Antibody substitutions at a strand-and-loop site on a HutD-family protein

The site on this HutD-family protein from Sphingomonadaceae posed a mixed chemical problem. Its strands presented aromatic and aliphatic side chains near arginines, while an adjoining loop offered prolines, exposed backbone and two consecutive aspartates. An antibody Fv had to cover the nonpolar surface while accommodating both kinds of charge. All structures and binding effects were predicted by computation, and none was measured.

Target sequence: MSVTQIIRAGDCPEVAWKNGGGTTREIAVFPPGASMDDFLWRLSMARVERAGAFSTFAGIDRVLAVLDGVLHLSGPALDVRLGGASAPYAFDGSAAVTGEPVDGPVLDLNAMGRRGACHIVMQRLRAGDVAPSRGAGFLVALEAQQLGNSMLERWDCARMDGPLHVMGPSILVQFVQGV

Starting Fv: VH: QVQLPESGPRLVKPSETLSLTCSVSGESIISEDLIITWIRQHPGKGLEWIGNIFGNLYSVYSPSLKTRLTISIDTSKNQFYLRLNSATAADTAVYYCARMSVGENTSGGYYRLMTVWGQGTTVTVSS VL: DIVMTQSPLSLPVTPGEPASISCRSSQSLLDSDGNTRLDWYLQKPGQSPQLLIYLVSNRLSGVPDRFSGSGSGTYFTLKISRVEAEDVGVYYCMQNRLFQYTFGQGTKVEIK

A model of the two together, with the target as the first chain:
């Protein structure tokens, strides 16, 4: 079996941000029990409801994809608008970044990796694609879709343990040691 | 009980590679959640963390050693390896491996503890 | 990196008397998840280190209740209420909030 775990989005607790501008759901963290200070990698979804500064993370690379809505990311070193069709966007976790939802709340997918321990691959896939298996890999369903003998609902994630034939629009996330 | 004996040459010449093995016995834990930590102790000095390996995929190294240090695993042999290139007399130490355990405290938080240690192996770097 | 400083470095004690060891960190050990990541180890003569106390004040199973830990932020204390001969050795505090994990210099406890 090419999947070791199904992670239902509805089963992930939402944690409000201190500034009140949104919430975060932790999908997975490594190693188990790691804090925001010593994780090697982390996958999360965030609901952004108001403009606000993103938390900064020294020594961490980030890749962000918008799942729903349009998010304006701005700061001294960047100014981009990201929607559901945009390529995943990579940036330094220490960067000063403000996120502003454009025309309603935004749901985004965040992958974070400790520089020097791993690097992040994030890419959008379509039905018919084969998702390769490298490092710690996840498939995030953008629509309800079959996965082997299981059904993923929208935003559900599968922890991969081998290549997968993708049955609907999805995002592949991989945390890979070295290159 | 889990045991973590370290082994390897006790004498290493300068500029050569210091190579050590940590063998896991007692209970076989071959999984991505196994965490092995390497610690060293210079003669008459305190303890120095030098690196971790997390499962069979990820390693983290002390910044002072990262350019010379490799920590790896052979899951078929239940063994972990430490290799320190370009050894100098300053690398003379007792080297320990330890298993890092993860648990949940009564507050709902998590902790990572070195509860199982090997007996240590002394390595001397000398011509 | 986080520097850990212990005091005293040498602690001669009389059996049956209390002992106290302090540990100070160069940064707060309170992590973003609300845990204070300070542990205490004992290395008895000729032995590998052994964990005594984790997350400031939690005794590992099998550690006698004469050992207690306390502190917060950047200042921590290990106390032995009545020292026994088997308690001799070098005591280390360690932080595991941030990589690189760091130990204090050690406090050598020995019988007078």
């Amino acid at each position: 079996m090419s999947v070791t775990q199904i992670i239902r989005a509805g089963d992930c607790p939402e944690v409000a941000w201190k500034n009140g501008g949104g919430t975060t759901r932790e999908i997975a963290v490594f190693p188990p029990g790691a804090s925001m200070d010593d994780f090697l990698w982390r996958l999360s979804m965030a609901r952004v409801e108001r403009a606000g500064a993103f938390s900064t993370f020294a020594g961490i690379d980030r890749v962000l994809a918008v799942l729903d809505g349009v998010l304006h990311l701005s700061g001294p070193a960047l100014d981009v608008r990201l929607g559901g069709a945009s390529a995943p966007y990579a940036f330094d976790g220490s960067a000063a970044v403000t996120g502003e939802p454009v025309d309603g709340p935004v749901l985004d997918l965040n992958a974070m990796g400790r520089r020097g321990a791993c690097h992040i691959v994030m890419q959008r896939l379509r039905a018919g694609d084969v998702a390769p298996s490298r490092g710690a890999g996840f498939l995030v369903a953008l629509e309800a879709q079959q996965l082997g003998n299981s059904m993923l609902e929208r935003w559900d994630c599968a922890r991969m343990d081998g290549p997968l034939h993708v049955m609907g629009p999805s995002i592949l996330v991989q945390f890979v040691q070295g290159v | 009980q889990v045991q973590l004996p370290e082994s390897g040459p006790r004498l290493v010449k300068p500029s050569e590679t210091l190579s050590l093995t940590c063998s896991v016995s007692g209970e076989s834990i071959i999984s991505e959640d196994l965490i092995i930590t390497w610690i060293r102790q210079h003669p008459g000095k305190g303890l120095e963390w030098i690196g971790n390996i997390f499962g069979n995929l990820y390693s983290v190294y002390s910044p002072s050693l990262k350019t010379r240090l490799t920590i790896s695993i052979d899951t078929s042999k239940n063994q972990f390896y430490l290799r320190l290139n370009s050894a100098t007399a300053a690398d003379t130490a007792v080297y320990y491996c330890a298993r890092m355990s993860v648990g949940e405290n009564t507050s709902g938080g998590y902790y990572r503890l070195m509860t199982v240690w090997g007996q240590g192996t002394t390595v001397t770097v000398s011509s | 990196d986080i520097v850990m400083t212990q005091s005293p470095l040498s602690l001669p004690v009389t059996p049956g008397e209390p002992a106290s060891i302090s540990c100070r960190s160069s940064q707060s050990l309170l992590d973003s998840d609300g845990n204070t990541r300070l542990d205490w180890y004992l290395q008895k003569p000729g032995q590998s280190p052994q964990l005594l106390i984790y997350l400031v004040s939690n005794r590992l199973s099998g550690v006698p209740d004469r050992f207690s830990g306390s502190g917060s932020g950047t200042y921590f204390t290990l106390k032995i209420s009545r020292v026994e001969a088997e308690d001799v050795g070098v005591y280390y505090c360690m932080q595991n909030r941030l990589f690189q994990y760091t130990f204090g210099q050690g406090t050598k406890v020995e019988i007078k």

Residues were numbered sequentially along each chain, and antibody positions are labelled heavy or light. Each round modified the reference, the best design up to that point, and was compared with it.

Round 1 combined heavy I35V and F54L with light D33S and F99Y. Heavy F54 had rested on target F30, P31 and L40, light D33 on target S35, and light F99 on target D38, L40 and R114, while heavy I35 had no stable contact. The combination was predicted to be strongly deleterious. No reliable binding pose emerged, and the loss could not be assigned to one substitution.

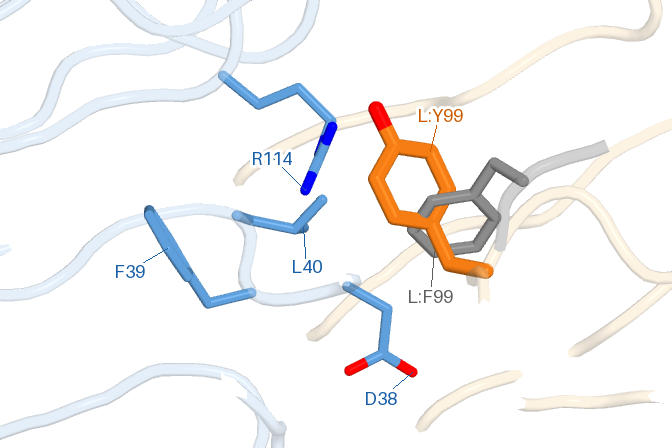
Light F99Y overlaid on the reference pose near target D38, F39, L40 and R114, with the old side chain gray, the new one orange and target residues blue. In every panel, a dashed line is a polar contact in that particular model; the text goes by what most predictions agree on, which may be fewer bonds.

Round 2 tested heavy F54L alone, replacing the CDR-H2 ring that lay against target F30, P31 and L40. This was expected to reduce affinity sharply. The complex again could not be placed with confidence. Leucine is hydrophobic but lacks a flat aromatic face, which this patch probably needed, and its effect could by itself have accounted for round 1.

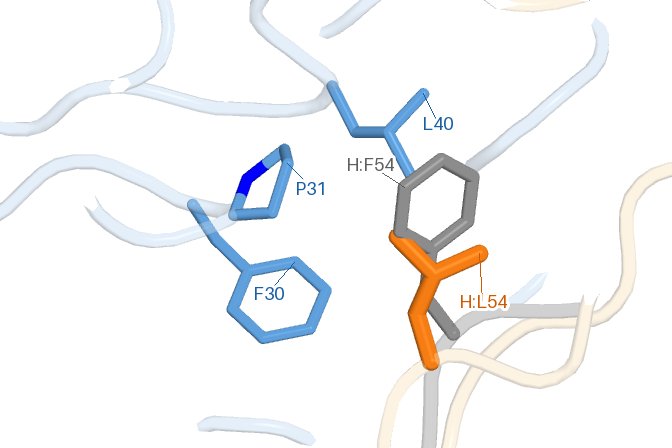
Heavy F54L beside target F30, P31 and L40.

In round 3 the same phenylalanine, on the same patch, was changed by heavy F54Y. The substitution was predicted to be beneficial, and the variant became the reference. Tyrosine kept the contacts with target F30, P31 and L40. Its ring presumably preserved the packing, but no new hydrogen bond appeared to explain the advantage of the hydroxyl.

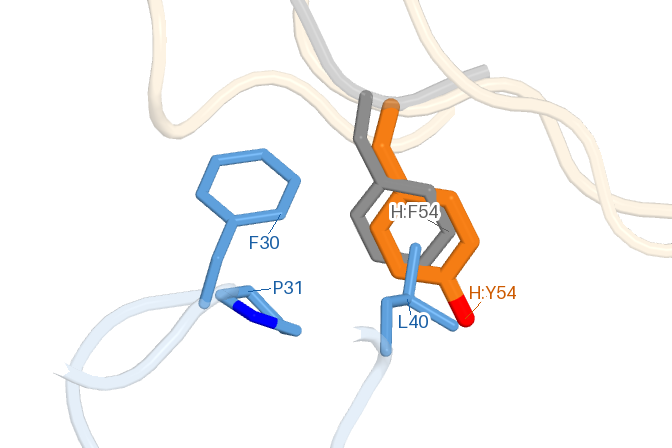
Heavy F54Y with target F30, P31 and L40.

Round 4 introduced heavy Y54F with light L98T and Y101L. Heavy Y54 had covered the nonpolar patch, while in CDR-L3, light L98 had touched target D37 and light Y101 had hydrogen-bonded to target D38. A large reduction in affinity was expected. The pose shifted, heavy F54 missed target L40, and heavy Y58 lost contacts with target W41, C118 and F175. Light T98 met target D38, but light L101 held no stable contact. Removing a hydrogen-bond donor from the aspartate may have added to the cost of undoing round 3.

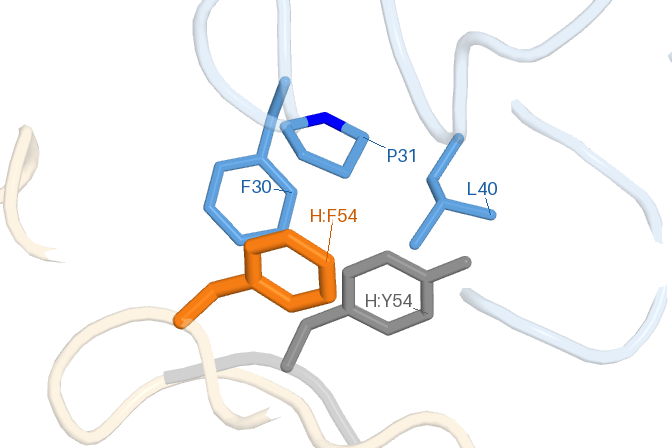
Heavy Y54F next to target F30, P31 and L40.

Round 5 made heavy Y110H and light S32Y, L98T and F99Y. Heavy Y110 had lain against target G33, light L98 against target D37, and light F99 against target D38, L40 and R114. Light S32 had hydrogen-bonded to the target M36 backbone and, through its own backbone, to target D37. The set was predicted to be highly deleterious and gave no dependable pose. A tyrosine may have been too bulky for the serine's close approach to the loop, although this was not tested separately.

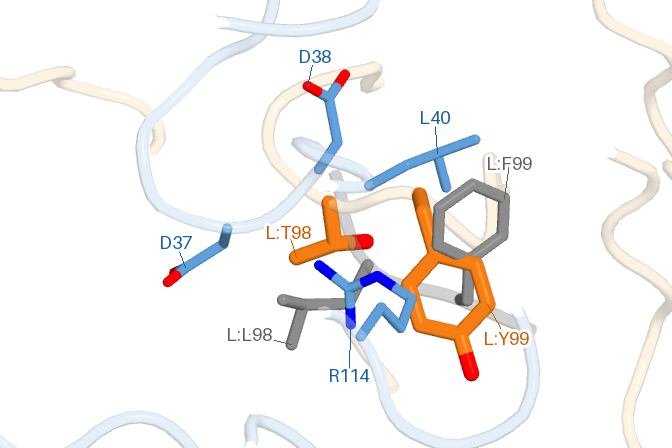
Light F99Y and L98T near target D37, D38, L40 and R114.

Round 6 brought together heavy Y54W, V102Y and Y110Q and light D33Y. Besides the patch under heavy Y54, the original residues had engaged the target loop, with heavy V102 grazing P32, heavy Y110 on G33 and light D33 on S35. These changes were expected to reduce affinity greatly. No convincing complex was obtained. Three side chains grew at once, so crowding was plausible, but tryptophan itself could not be judged.

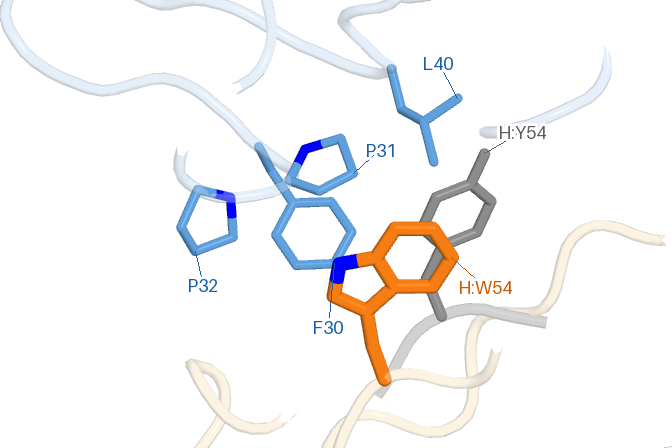
Heavy Y54W among target F30, P31, P32 and L40.

Round 7 comprised heavy Y54M and L57Q and light D31M and Y101N. Heavy Y54 had sat on its patch, and the heavy L57 backbone had hydrogen-bonded to target Q177. Light D31 had been close to the like-charged target D37, and light Y101 had bonded to target D38. The predicted effect was severely deleterious, and the pose was unresolved. Losing the ring at heavy 54, as in round 2, may have outweighed any relief of charge repulsion.

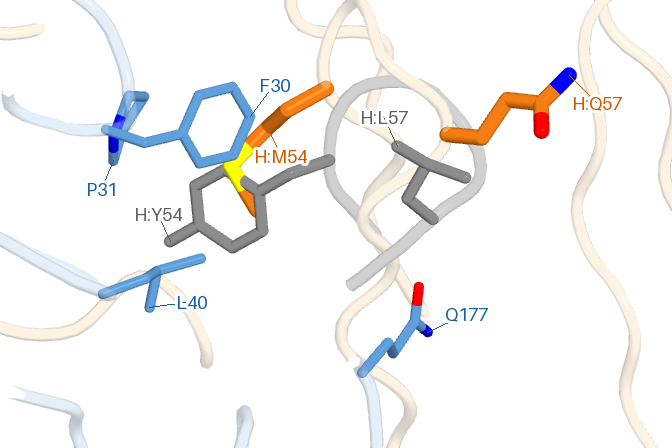
Heavy Y54M and L57Q near target F30, P31, L40 and Q177.

Round 8 shortened three side chains with heavy I30S, L57A and Y58L. Heavy I30 had no stable contact, and heavy L57 had bonded to target Q177 through its backbone. Heavy Y58 had reached target F30, L40, W41, C118 and Q177 and hydrogen-bonded to the backbone of A136 and F175. The variant was expected to enhance affinity and became the reference. Heavy S30 stayed off the target, heavy A57 kept the backbone bond, and heavy L58 lay against target F30, L40 and Q177. Heavy V60 newly touched target R114. Smaller residues may have let CDR-H2 settle better despite the lost hydrogen bonds, but no single substitution could be credited.

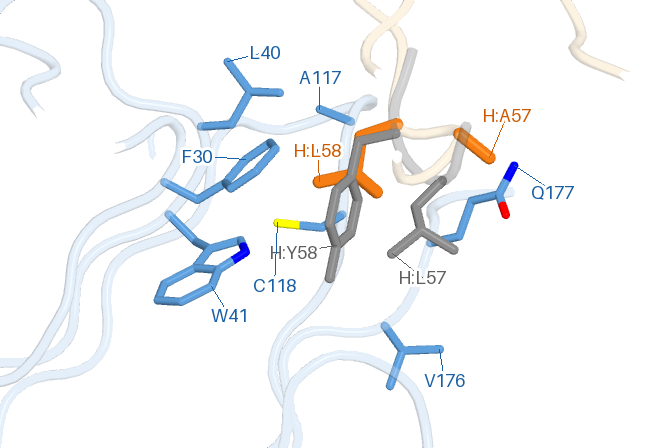
Heavy Y58L and L57A with target F30, L40, W41, C118 and Q177.

Round 9 applied heavy A57L and L58S and light F99R. Heavy A57 had supplied the bond to target Q177, heavy L58 had covered target F30, L40 and Q177, and light F99 had contacted target D38, L40 and R114. Affinity was expected to fall steeply. No trustworthy pose remained. Leucine at heavy 57 had been accommodated earlier, so likelier causes were the loss of hydrophobic bulk at heavy 58 and a new positive charge near target R114.

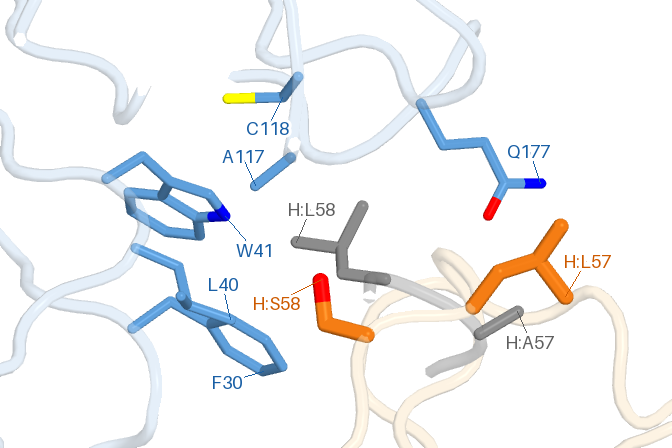
Heavy L58S and A57L near target F30, L40, W41, C118 and Q177.

Round 10 joined heavy T115N to light D31N, D33N and R97K. Heavy T115 had no lasting contact. Light D31 had been near target D37, light D33 had touched target S35, and light R97 had formed a salt bridge with target D37. Together the substitutions were predicted to be beneficial, and the design was carried forward as the reference. Both light-chain asparagines met target S35, and light N33 also hydrogen-bonded to the target G33 backbone. Light K97 touched target D37 without the salt bridge, while heavy N115 remained off the target. Contacts from heavy V60 and light L98 receded. Removing two negative charges beside an acidic loop probably helped, though neither change was isolated.

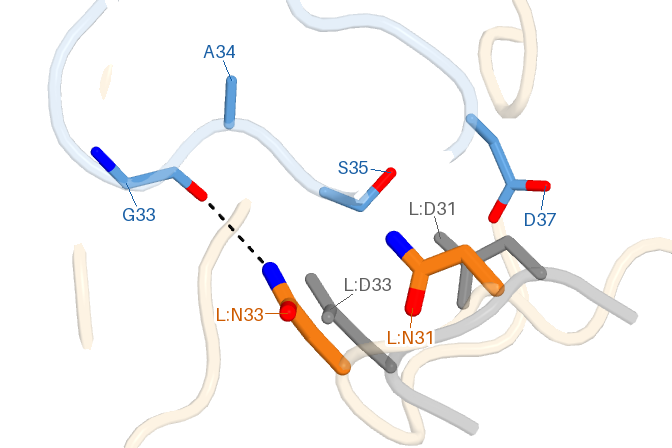
Light D33N and D31N along target G33, A34, S35 and D37.

Round 11 tested heavy S101K, at a CDR-H3 position with no stable target contact. It was predicted to be neutral and was not retained. The lysine also found no partner, which probably explained the result, although heavy E32 gained a contact with target F30.

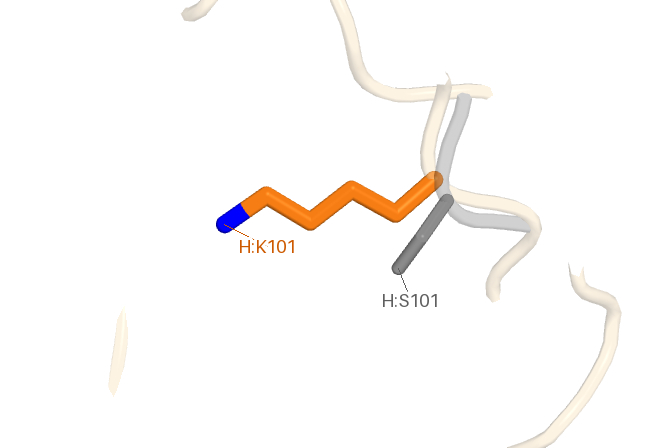
Heavy S101K, with no target residue close enough to be drawn.

Round 12 combined heavy Y54I and A57Q with light L98H. Heavy Y54 had occupied the patch, heavy A57 had bonded to target Q177, and light L98 had only brushed target D37 and D38. The result was predicted to be strongly deleterious. Heavy I54 still reached target F30, P31 and L40, heavy Q57 touched target F30 and hydrogen-bonded to W41, and light H98 bonded to the target D37 backbone. However, light N31 left target S35, and light S32 lost its bond to target M36. The new contacts apparently did not compensate for the missing ring and the looser hold on the loop.

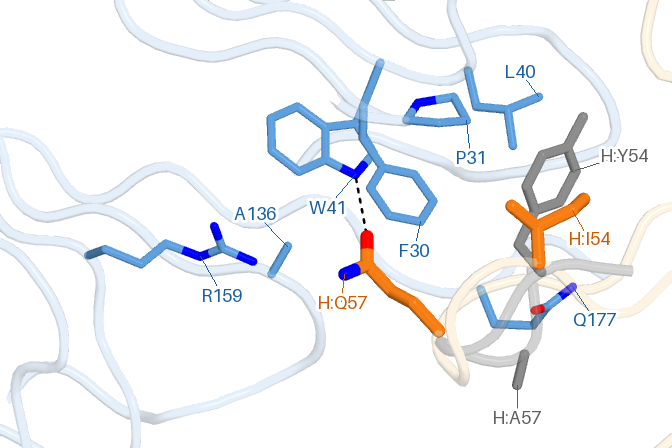
Heavy Y54I and A57Q with target F30, P31, L40, W41 and Q177.

Round 13 introduced heavy D33Y and E104K and light L98T. Heavy D33 had grazed target P32, heavy E104 had no stable contact, and light L98 had skimmed target D37 and D38. Affinity was expected to stay about the same, and the reference stood. Heavy Y33 settled against target P32, heavy K104 found no partner, and light T98 remained marginal. These positions appeared peripheral, which suggested that light L98T had not driven the losses in rounds 4 and 5.

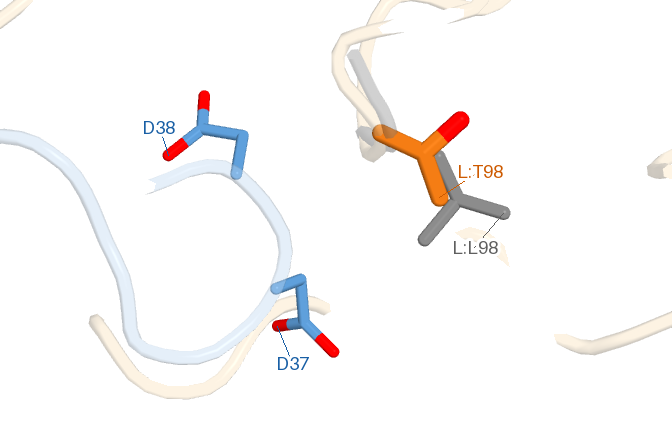
Light L98T beside target D37 and D38.

Round 14 made heavy Y54P and N56H and light N33P. Heavy Y54 had lain on the patch, heavy N56 on target F30, and light N33 had engaged target G33 and S35. A large deleterious effect was predicted. The antibody could not be positioned reliably. The prolines removed an aromatic ring and a hydrogen-bonding amide, and may also have distorted both CDRs.

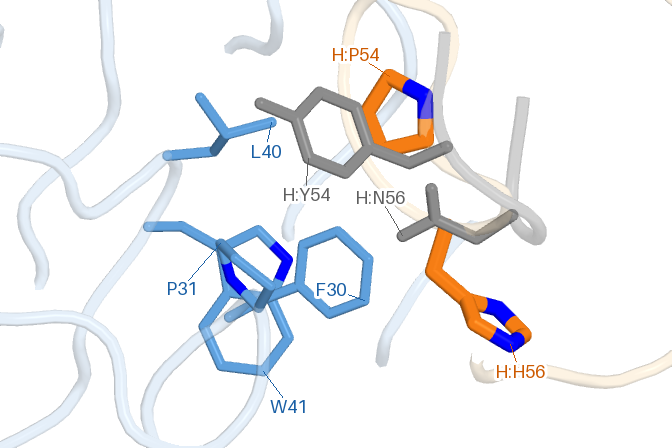
Heavy Y54P and N56H overlaid on the reference pose near target F30, P31, L40 and W41.

Round 15 changed heavy S59I and light N31H and N33E. Heavy S59 had made glancing contact with target G116 and A117, both asparagines had touched target S35, and light N33 had bonded to the target G33 backbone. This set was expected to reduce affinity drastically, and no credible pose was found. Glutamate restored a negative charge near the acidic loop, but earlier designs had accommodated aspartate there, so the added bulk at these three positions may also have mattered.

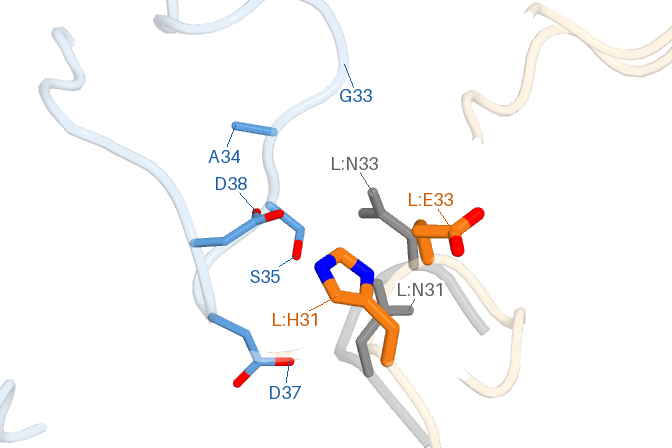
Light N31H and N33E along target G33, A34, S35, D37 and D38.

Round 16 combined heavy Y54F, N56E and L58Y with light F99G. Heavy Y54 had covered the patch, heavy N56 had touched target F30, heavy L58 had reached target F30, L40, C118 and Q177, and light F99 had rested on target R114. The variant was predicted to be deleterious, though less severely than the other losses. Heavy F54 kept the patch contacts, heavy Y58 hydrogen-bonded to target W41 and the backbone of A136 and F175, and the backbone bond to target Q177 passed from heavy A57 to heavy E56. Light G99 no longer reached target R114, and light N31 and S32 lost packing on the target loop. As in round 12, gains around CDR-H2 seemed not to offset a weaker light-chain fit.

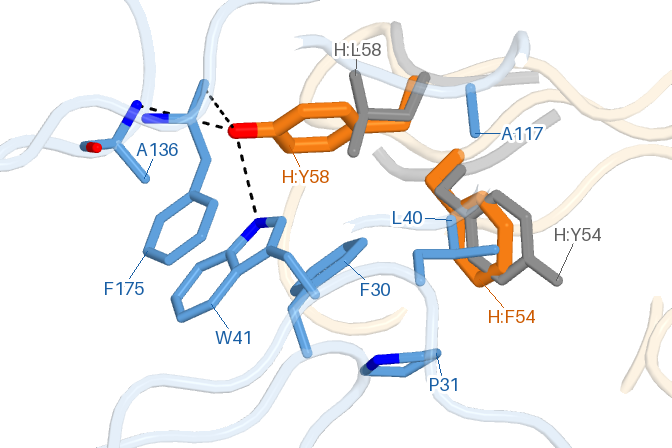
Heavy L58Y and Y54F with target F30, P31, L40, W41, A136 and F175.

The round 10 design was the best overall. It carried heavy I30S, F54Y, L57A, Y58L and T115N and light D31N, D33N and R97K, had a confidently modelled interface, and was expected to enhance affinity greatly relative to the start.

Final Fv: VH: QVQLPESGPRLVKPSETLSLTCSVSGESISSEDLIITWIRQHPGKGLEWIGNIYGNALSVYSPSLKTRLTISIDTSKNQFYLRLNSATAADTAVYYCARMSVGENTSGGYYRLMNVWGQGTTVTVSS VL: DIVMTQSPLSLPVTPGEPASISCRSSQSLLNSNGNTRLDWYLQKPGQSPQLLIYLVSNRLSGVPDRFSGSGSGTYFTLKISRVEAEDVGVYYCMQNKLFQYTFGQGTKVEIK

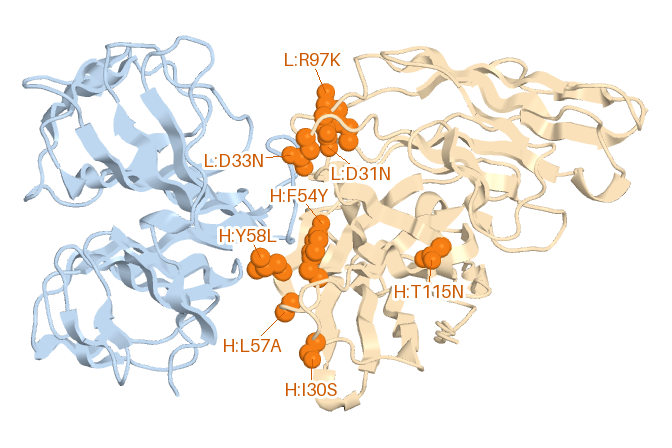
The final complex, with the target pale blue, the antibody pale orange and side chains that differ from the start as orange spheres.

The predictions favored an aromatic ring at heavy 54 over target F30, P31 and L40, with tyrosine preferred to phenylalanine, the clearest preference because it rested on single substitutions. Evidence from combined changes favored a hydrophobic leucine at heavy 58 and a small residue at heavy 57, whose backbone bonded to target Q177. Along the target loop, the preferred design placed compact, neutral, polar side chains at light 31, 32 and 33. It also kept heavy Y110 on target P32 and G33, light F99 on target R114 and light K97 by target D37, with salt bridges from heavy R112 to target D38 and from heavy E32 to target R159. The predictions argued against nonaromatic residues at heavy 54 and, less directly, against acidic or bulky residues at light 31 to 33, loss of the ring at light 99, and extra CDR-H2 hydrogen bonds that came at the expense of the hold on the loop.